The target is a bacterial glyoxalase/fosfomycin resistance/dioxygenase domain-containing protein: MIKKLTPVLVVEAIESILPLWDALGFQRTAEVPHGDRLGFVILQSGAAELMYQTFDSVRADEPRVGQTFGRAGLFIEVDDLEMIAKRVPKGIEVVVERRKTFYGATEMILRDAAGNTVVLAEMEK

The starting binder is a nanobody (VHH): QVQLQESGGGLVQAGGSLRLSCAASGSSFIFRIMGWYRQAPGKQRELVAVIFDEHTNYADSVKGRFTISRDNAKNTVYLQMDSLRPEDTAVYYCNARLHPMYPKEYWGQGTQVTVSS

Structure prediction before any mutation:
């Protein structure tokens, strides 16, 4: 079961996309600069959440991830990672089979057919 | 510039309690992930406790004795340490990260906790 999905969209410039989200009533709950412009932003409206990062910021913060990161990443919280993992179709690239994270998640990292990164995270109880 | 400042460390007898605080400043945003690490002399830094939104994770050695909590209005994370043991003696470091998908980490300078037998 999927508990939450939060997209991260990678763009050339965050400032160009903000007018749409401002018009839709999203609040910028986090803004992180990269040079003289924005490098990362979190946008929220109630339970709806999404994030943007620039290509330049991705390359600077995590070169390994930036090299394999398509135009999108998805952070998906799940209730039962082992059950969901059994449903992953054959042929889907598994970047990381399993890893434990410091914030208490077990993660599986996939790359979809379009090259986007999908993180499936089960939080420990 | 983001700064994390720990406080509340000190000397305490075994079985005693301390409460650590870590306040974040210089940020216009609330860190989604905050936590505590510790390093004893001659040992590697180890995770103690972390809070991500309402989720908490503890090292096995401190479960049931330590409690992490946060006050988002103050951008502050706390570590309540009860039933302290001499092996809890270490420098305790605050750590913060905006979100799991954003890798930048911030560290405090550390606060000494010493538990005497």
């Amino acid at each position: 079961m999927i508990k939450k999905l939060t997209p991260v969209l990678v763009v050339e410039a965050i400032e160009s996309i903000l007018p749409l989200w401002d018009a839709l009533g999203f609040q910028r709950t986090a803004e992180v600069p990269h040079g003289d412009r924005l490098g990362f932003v979190i946008l929220q409206s109630g339970a709806a959440e999404l994030m943007y990062q620039t290509f330049d910021s991705v390359r600077a913060d995590e070169p390994r991830v930036g090299q394999t990161f398509g135009r999108a990443g998805l952070f998906i919280e799940v209730d039962d990672l082992e059950m969901i993992a059994k449903r992953v179709p054959k042929g889907i690239e598994v970047v990381v089979e399993r890893r434990k994270t410091f914030y208490g998640a077990t993660e599986m990292i996939l790359r979809d057919a379009a090259g986007n990164t999908v993180v499936l995270a089960e939080m420990e109880k | 510039q983001v700064q994390l400042q720990e406080s509340g460390g000190g000397l305490v007898q075994a079985g005693g309690s301390l409460r650590l605080s870590c306040a974040a400043s210089g940020s216009s945003f609330i860190f989604r992930i905050m936590g505590w690490y510790r390093q004893a002399p001659g040992k590697q830094r180890e995770l103690v406790a972390v809070i991500f939104d309402e989720h908490t994770n503890y090292a096995d050695s401190v479960k049931g004795r330590f409690t992490i909590s946060r006050d988002n209005a103050k951008n502050t994370v706390y570590l309540q340490m009860d039933s302290l043991r001499p092996e809890d003696t270490a420098v305790y470091y605050c750590n913060a990260r905006l979100h799991p998908m954003y890798p930048k980490e911030y560290w405090g300078q550390g606060t000494q906790v010493t538990v005497s037998s």

The site is a largely hydrophobic surface formed by the target's strands, including V8, V32, F40, M51 and F75, together with a loop bearing F102 and Y103. Charged target residues such as E49, D61 and E77 lie around it. The binder's CDR3 covers much of the strand surface, with CDR1 and CDR2 on either side. Both chains are numbered sequentially, without an antibody numbering scheme. All structures and binding effects described here are computed, not measured.

The first candidate, I33T+L98Y, is set against the starting design, and its predicted binding is indistinguishable. In CDR1, the smaller threonine keeps the target's F102 but loses Y103. In CDR3, the tyrosine keeps the target's A30 and trades F40 and I42 for V32. Packing is rearranged without apparent benefit, and the starting design remains the running best.

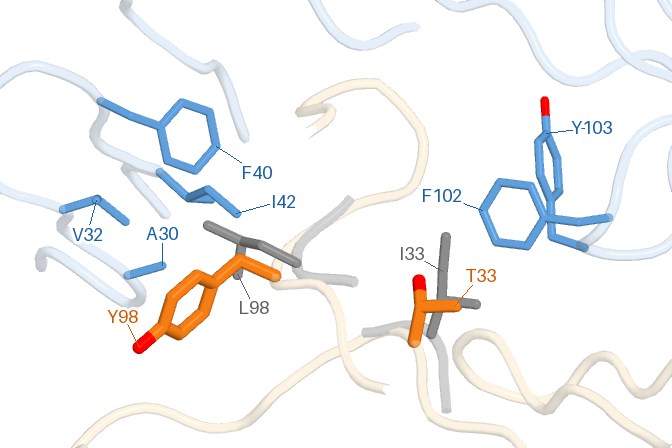
L98Y and I33T with target A30, V32, F40, I42, F102 and Y103; old side chains are gray, new ones orange and target residues blue. Dashes in these pictures mark polar contacts in a single prediction; the discussion ignores those that don't recur across predictions.

Assessed next, N95M is predicted to outperform the running best by a wide margin. The asparagine, at the base of CDR3, only grazes the target's F102, whereas methionine packs against it. A flexible, nonpolar side chain probably suits this aromatic ring better than a short amide that needs hydrogen-bond partners. The mutation is carried forward.

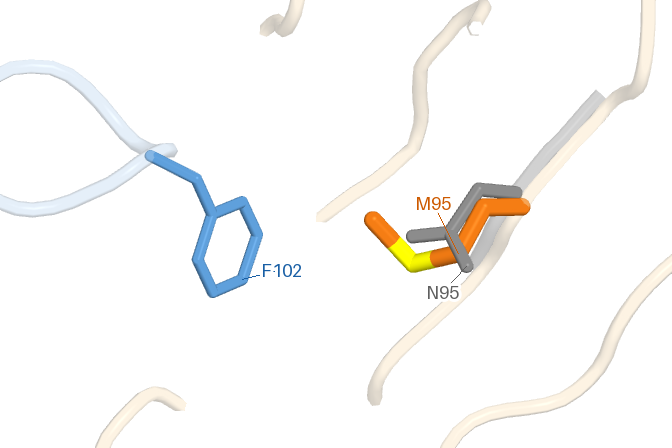
N95M beside target F102.

R32Y+L98M makes the binder stick less tightly in the model. The binder's R32, in CDR1, forms a salt bridge with the target's E49, although it also lies near the like-charged K4. Tyrosine replaces these interactions with hydrogen bonds to Q44 and E49 and packing on I42 and E49. Methionine at 98 keeps leucine's partners, so the lost salt bridge is a plausible cause, though untested alone.

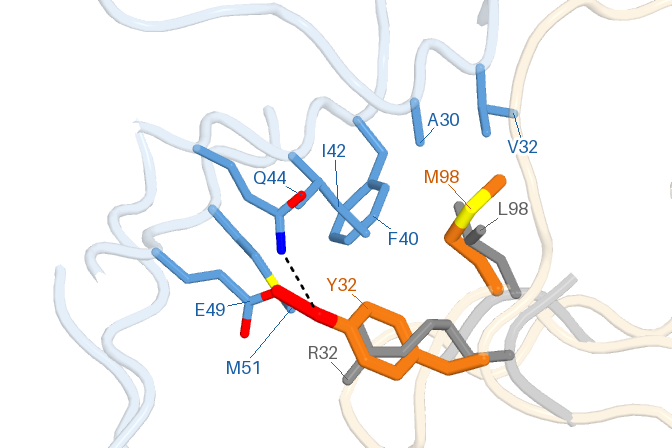
R32Y and L98M with target A30, F40, I42, Q44 and E49.

Set against the running best, H99I has far inferior predicted binding. This CDR3 histidine packs on the target's M51 and F75. Isoleucine keeps M51 but exchanges F75 for F40, and the binder's M101 loses its own contact with M51. Even on a hydrophobic surface, a branched aliphatic group is apparently a poor substitute for the flat ring.

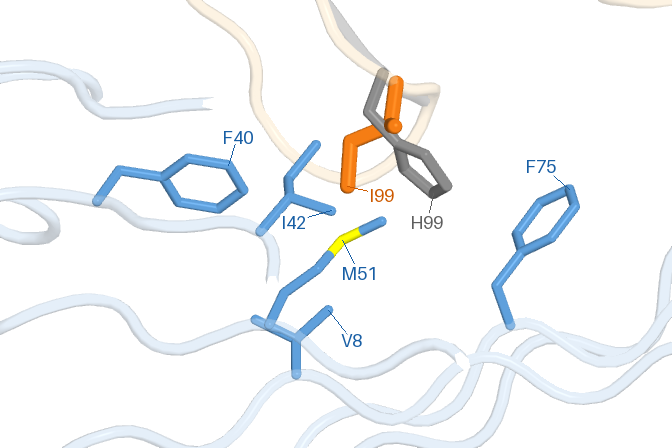
H99I with target F40, M51 and F75.

The R97Y+Y102E candidate is predicted to underperform the running best. In CDR3, position 97 packs on the target's F102 as either residue. The binder's Y102, however, rests on the target's V32, F40 and Q53, and glutamate retains only F40 while bringing a negative charge close to D61. Lost packing and repulsion may outweigh the contacts gained elsewhere in CDR3.

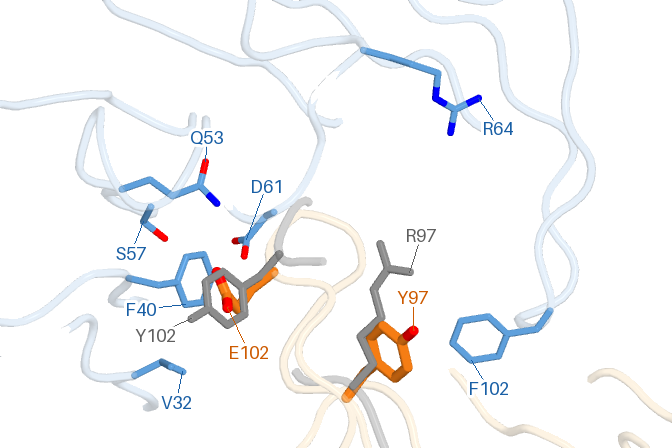
Y102E and R97Y with target V32, F40, Q53, D61 and F102.

With R32N+Y102N, the binder is expected to stick much less tightly. The model cannot place it reliably, so no new contacts can be described. Asparagine can reproduce neither the salt bridge from binder R32 to target E49 nor the broad ring of binder Y102, and either loss could matter.

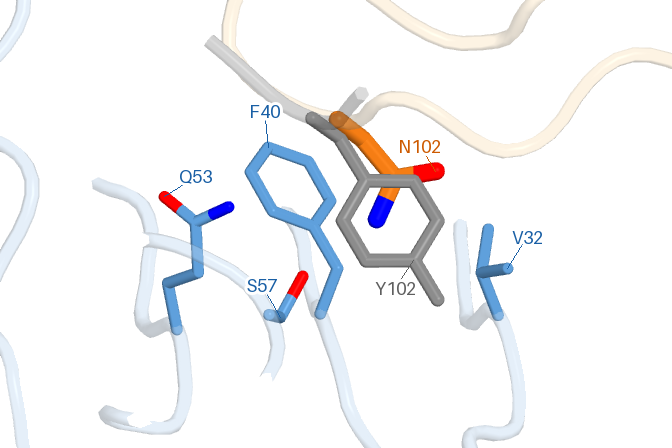
Y102N with target V32, F40, Q53 and S57.

When F52L+P100R is compared with the running best, its computed binding is far inferior, again without a trustworthy docking position. Before mutation, F52 in CDR2 and P100 in CDR3 both pack on the target's F75 and Y103, and F52 also reaches M123. Removing a ring and introducing a long, charged side chain may disrupt this shared hydrophobic cluster.

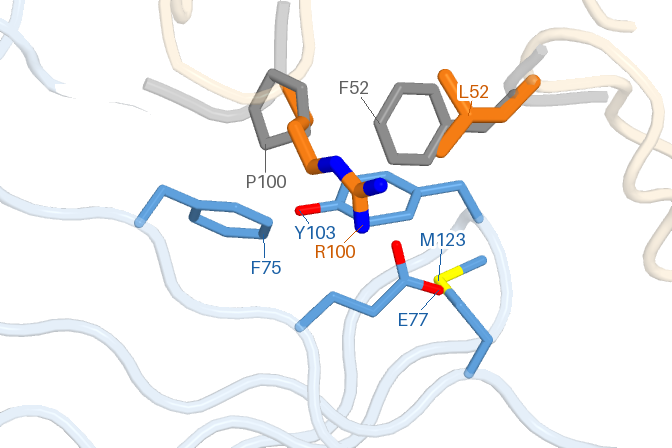
P100R and F52L with target F75, Y103 and M123.

Assessed together, R97D+P103M are predicted to outperform the running best. Aspartate at 97 gives up most of arginine's contact with the target's F102. Meanwhile CDR3 position 103, which as proline lies against the target's D61 and R64, packs on F102 as methionine. The binder's H55 also gains a hydrogen bond to target E77. Nonpolar cover for F102 may again be the benefit, but the mutations are not separated, and both are carried forward.

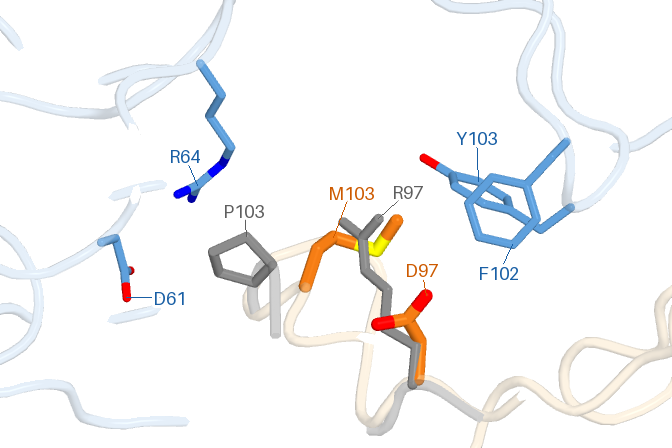
P103M and R97D with target D61, R64 and F102.

K104R leaves the binder sticking much as before in the model. The CDR3 lysine has no consistent partner, while arginine forms a salt bridge with the target's D61. An exposed ion pair often gains little over contact with water, which may explain the result. The running best keeps lysine.

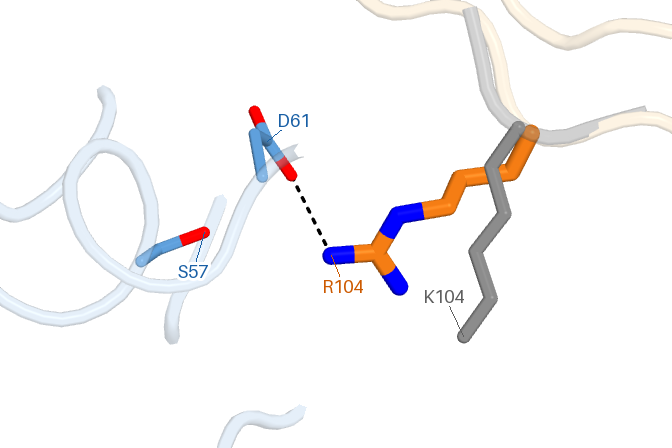
K104R with target S57 and D61.

Set against the running best, D53N+N57H shows superior predicted binding. Both mutations lie in CDR2. Asparagine at 53 removes a negative charge near the target's E77. Histidine at 57 loses a hydrogen bond to the backbone of target F102, but packs on Y103, G104 and E124 and hydrogen-bonds to E124. In CDR1, the binder's I30 gains a backbone hydrogen bond with target T29. Relieved repulsion and added contact could both contribute, and the pair joins the running best.

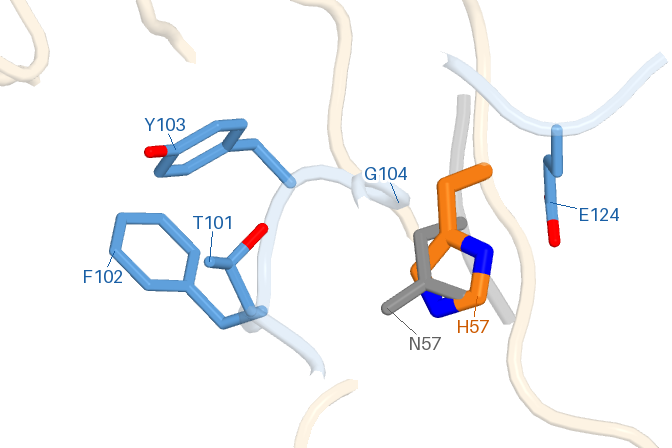
N57H with target F102, Y103, G104 and E124.

R32W+P100S is predicted to underperform the running best severely, and no reliable complex emerges. The binder's R32 by now hydrogen-bonds to the target's T29 and Q44, packs on I42 and pairs with E49, a network that tryptophan is ill equipped to maintain. Serine at 100 also removes the proline ring that lies against target F75 and Y103.

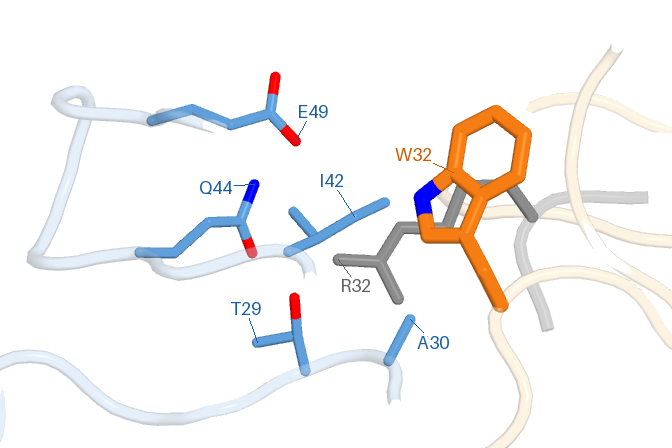
R32W with target T29, I42, Q44 and E49.

D97H+Y102R weakens the binder's modelled hold on the target. Histidine at 97 restores packing on the target's F102. Arginine at binder position 102 keeps F40 and forms a salt bridge with D61, but loses V32 and Q53. Candidates with either charge here fare worse, suggesting that tyrosine's packing matters more than pairing with D61, although each carries a second mutation.

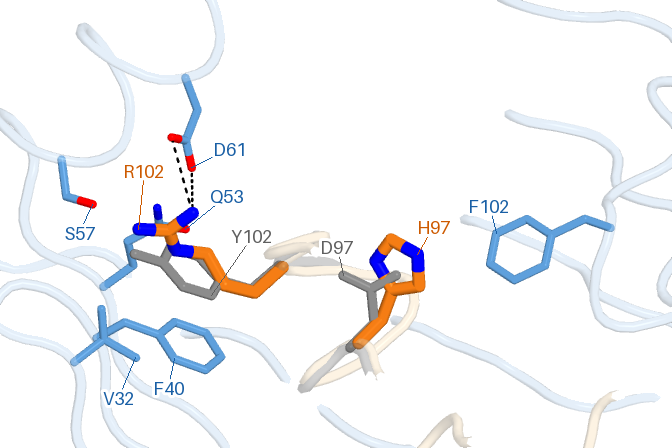
Y102R and D97H with target V32, F40, Q53, D61 and F102.

The F29W+M101Q variant is indistinguishable from the running best in predicted binding. In CDR1, tryptophan keeps the target's A30 and E31 and adds V32. In CDR3, glutamine retains methionine's contacts with target V8, M51 and F75 but loses G73 and V119. The changes may offset each other, or both may be minor; neither is kept.

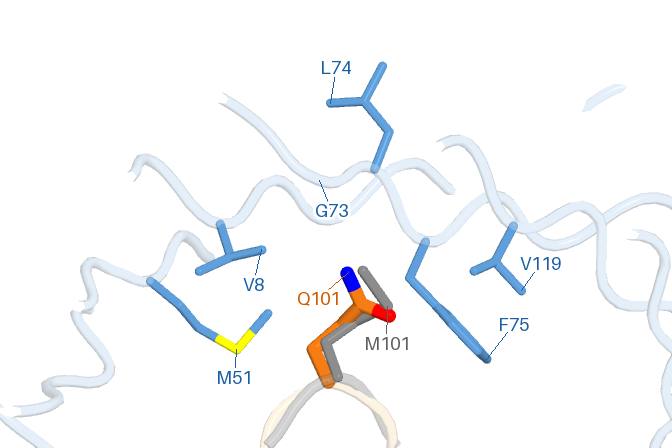
M101Q with target V8, M51, G73, F75 and V119.

Assessed alone, I33T is predicted to fall far below the running best, and its position on the target becomes uncertain. Isoleucine packs on the target's F102 and Y103, and threonine is smaller and more polar. Yet the same mutation is tolerated alongside L98Y in the starting design. Its cost evidently depends on the surrounding sequence, in a way the contacts do not explain.

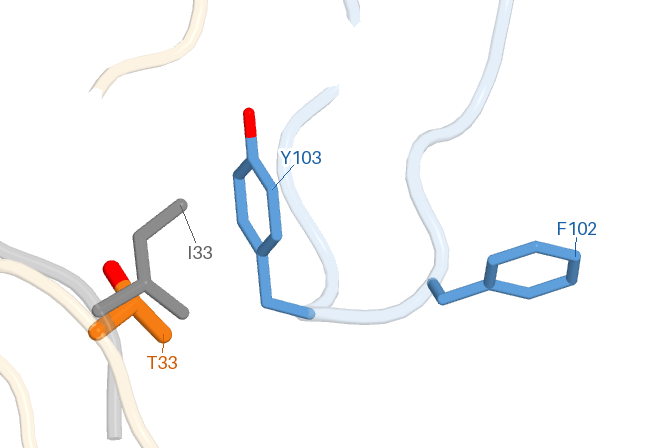
I33T with target F102 and Y103.

With H57R+M101S, the binder is expected to stick far less tightly. Arginine at 57 forms a salt bridge with the target's E124 and a hydrogen bond to the backbone of F102, but loses packing on Y103 and G104. Serine at 101 scarcely reaches target V8, M51 and F75. Since the candidate with glutamine holds its ground, length may matter at 101, though H57R could share the cost.

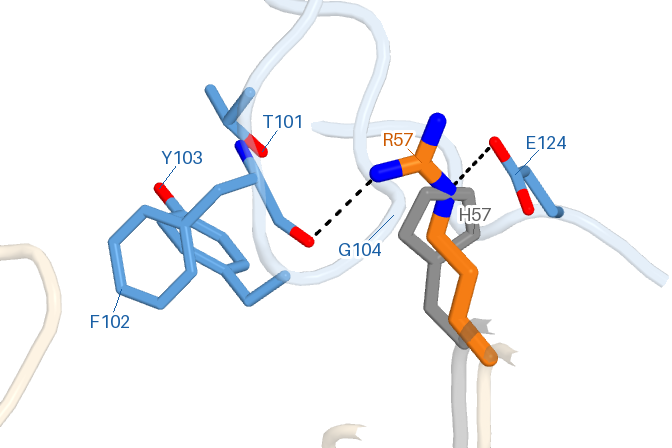
H57R with target F102, Y103, G104 and E124.

Compared with the running best, F29W+I33L has essentially the same computed binding. Tryptophan again adds the target's V32, while leucine preserves isoleucine's packing on F102 and Y103. A nonpolar side chain of equal size appears acceptable at 33, and the larger ring at 29 brings no evident gain. The running best is unchanged.

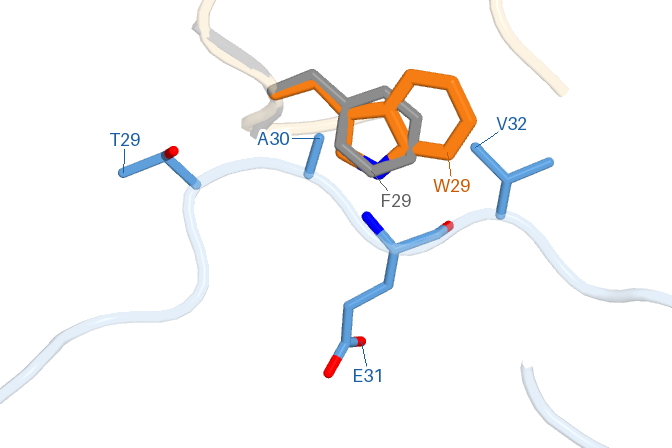
F29W with target T29, A30, E31 and V32.

The I33F+H55R candidate is predicted to underperform the running best greatly, with no dependable binding arrangement. Phenylalanine at 33 may crowd the target's F102 and Y103. Arginine at 55 replaces a CDR2 histidine that hydrogen-bonds to target E77 and packs on M123, and may not fit despite its complementary charge. The two effects cannot be separated.

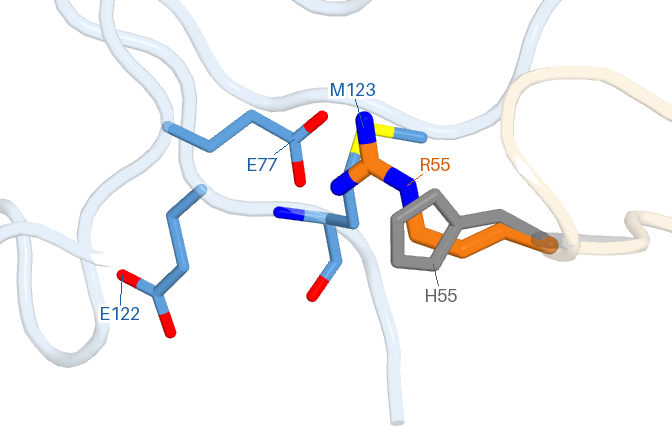
H55R, laid onto the earlier design's pose, with target E77, E122 and M123.

F29Y+K104R makes the binder stick more tightly in the model. Tyrosine at 29 packs on the target's A30, E31 and V32 and hydrogen-bonds to the backbone of E31, which phenylalanine's side chain cannot do. Arginine at 104 only brushes V32. Because K104R alone is neutral in an earlier design, the tyrosine hydroxyl is the likelier source of the gain, although F29Y is not tested alone. Both mutations are carried forward.

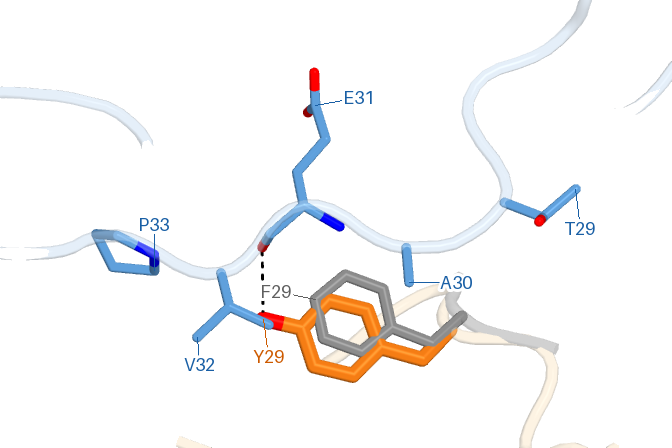
F29Y with target A30, E31 and V32.

The best design overall carries F29Y+D53N+N57H+N95M+R97D+P103M+K104R. It has a confidently modelled interface and is predicted to bind far better than the starting design: QVQLQESGGGLVQAGGSLRLSCAASGSSYIFRIMGWYRQAPGKQRELVAVIFNEHTHYADSVKGRFTISRDNAKNTVYLQMDSLRPEDTAVYYCMADLHPMYMREYWGQGTQVTVSS

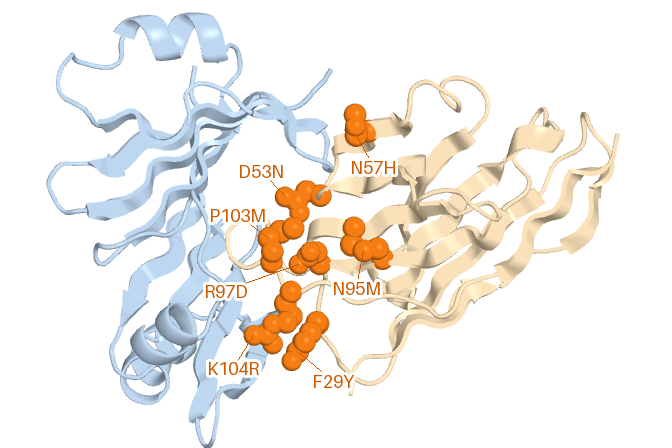
The final complex, with the target pale blue, the binder pale orange and side chains that differ from the start shown as orange spheres.

For this target, the predictions favor nonpolar packing around F102 and Y103. Methionine at binder position 95 is the clearest single improvement, accompanied by methionine at 103 and isoleucine or leucine at 33. Across the target's strands, they favor the binder's H99 against M51 and F75, a long side chain at 101, and Y102 against V32 and F40. The binder's F52 and P100 also appear worth keeping, although the evidence comes from paired mutations.

Around this core, the favored binder residues make specific polar contacts: R32 with target E49, H55 with E77, H57 with E124, and Y29 with the backbone of E31. A neutral residue at binder position 53 avoids repulsion from target E77. The predictions argue against shortening the core side chains, replacing H99 with isoleucine, or giving up packing to gain a salt bridge. They also caution against assuming that a mutation tolerated in one design will be tolerated in the next.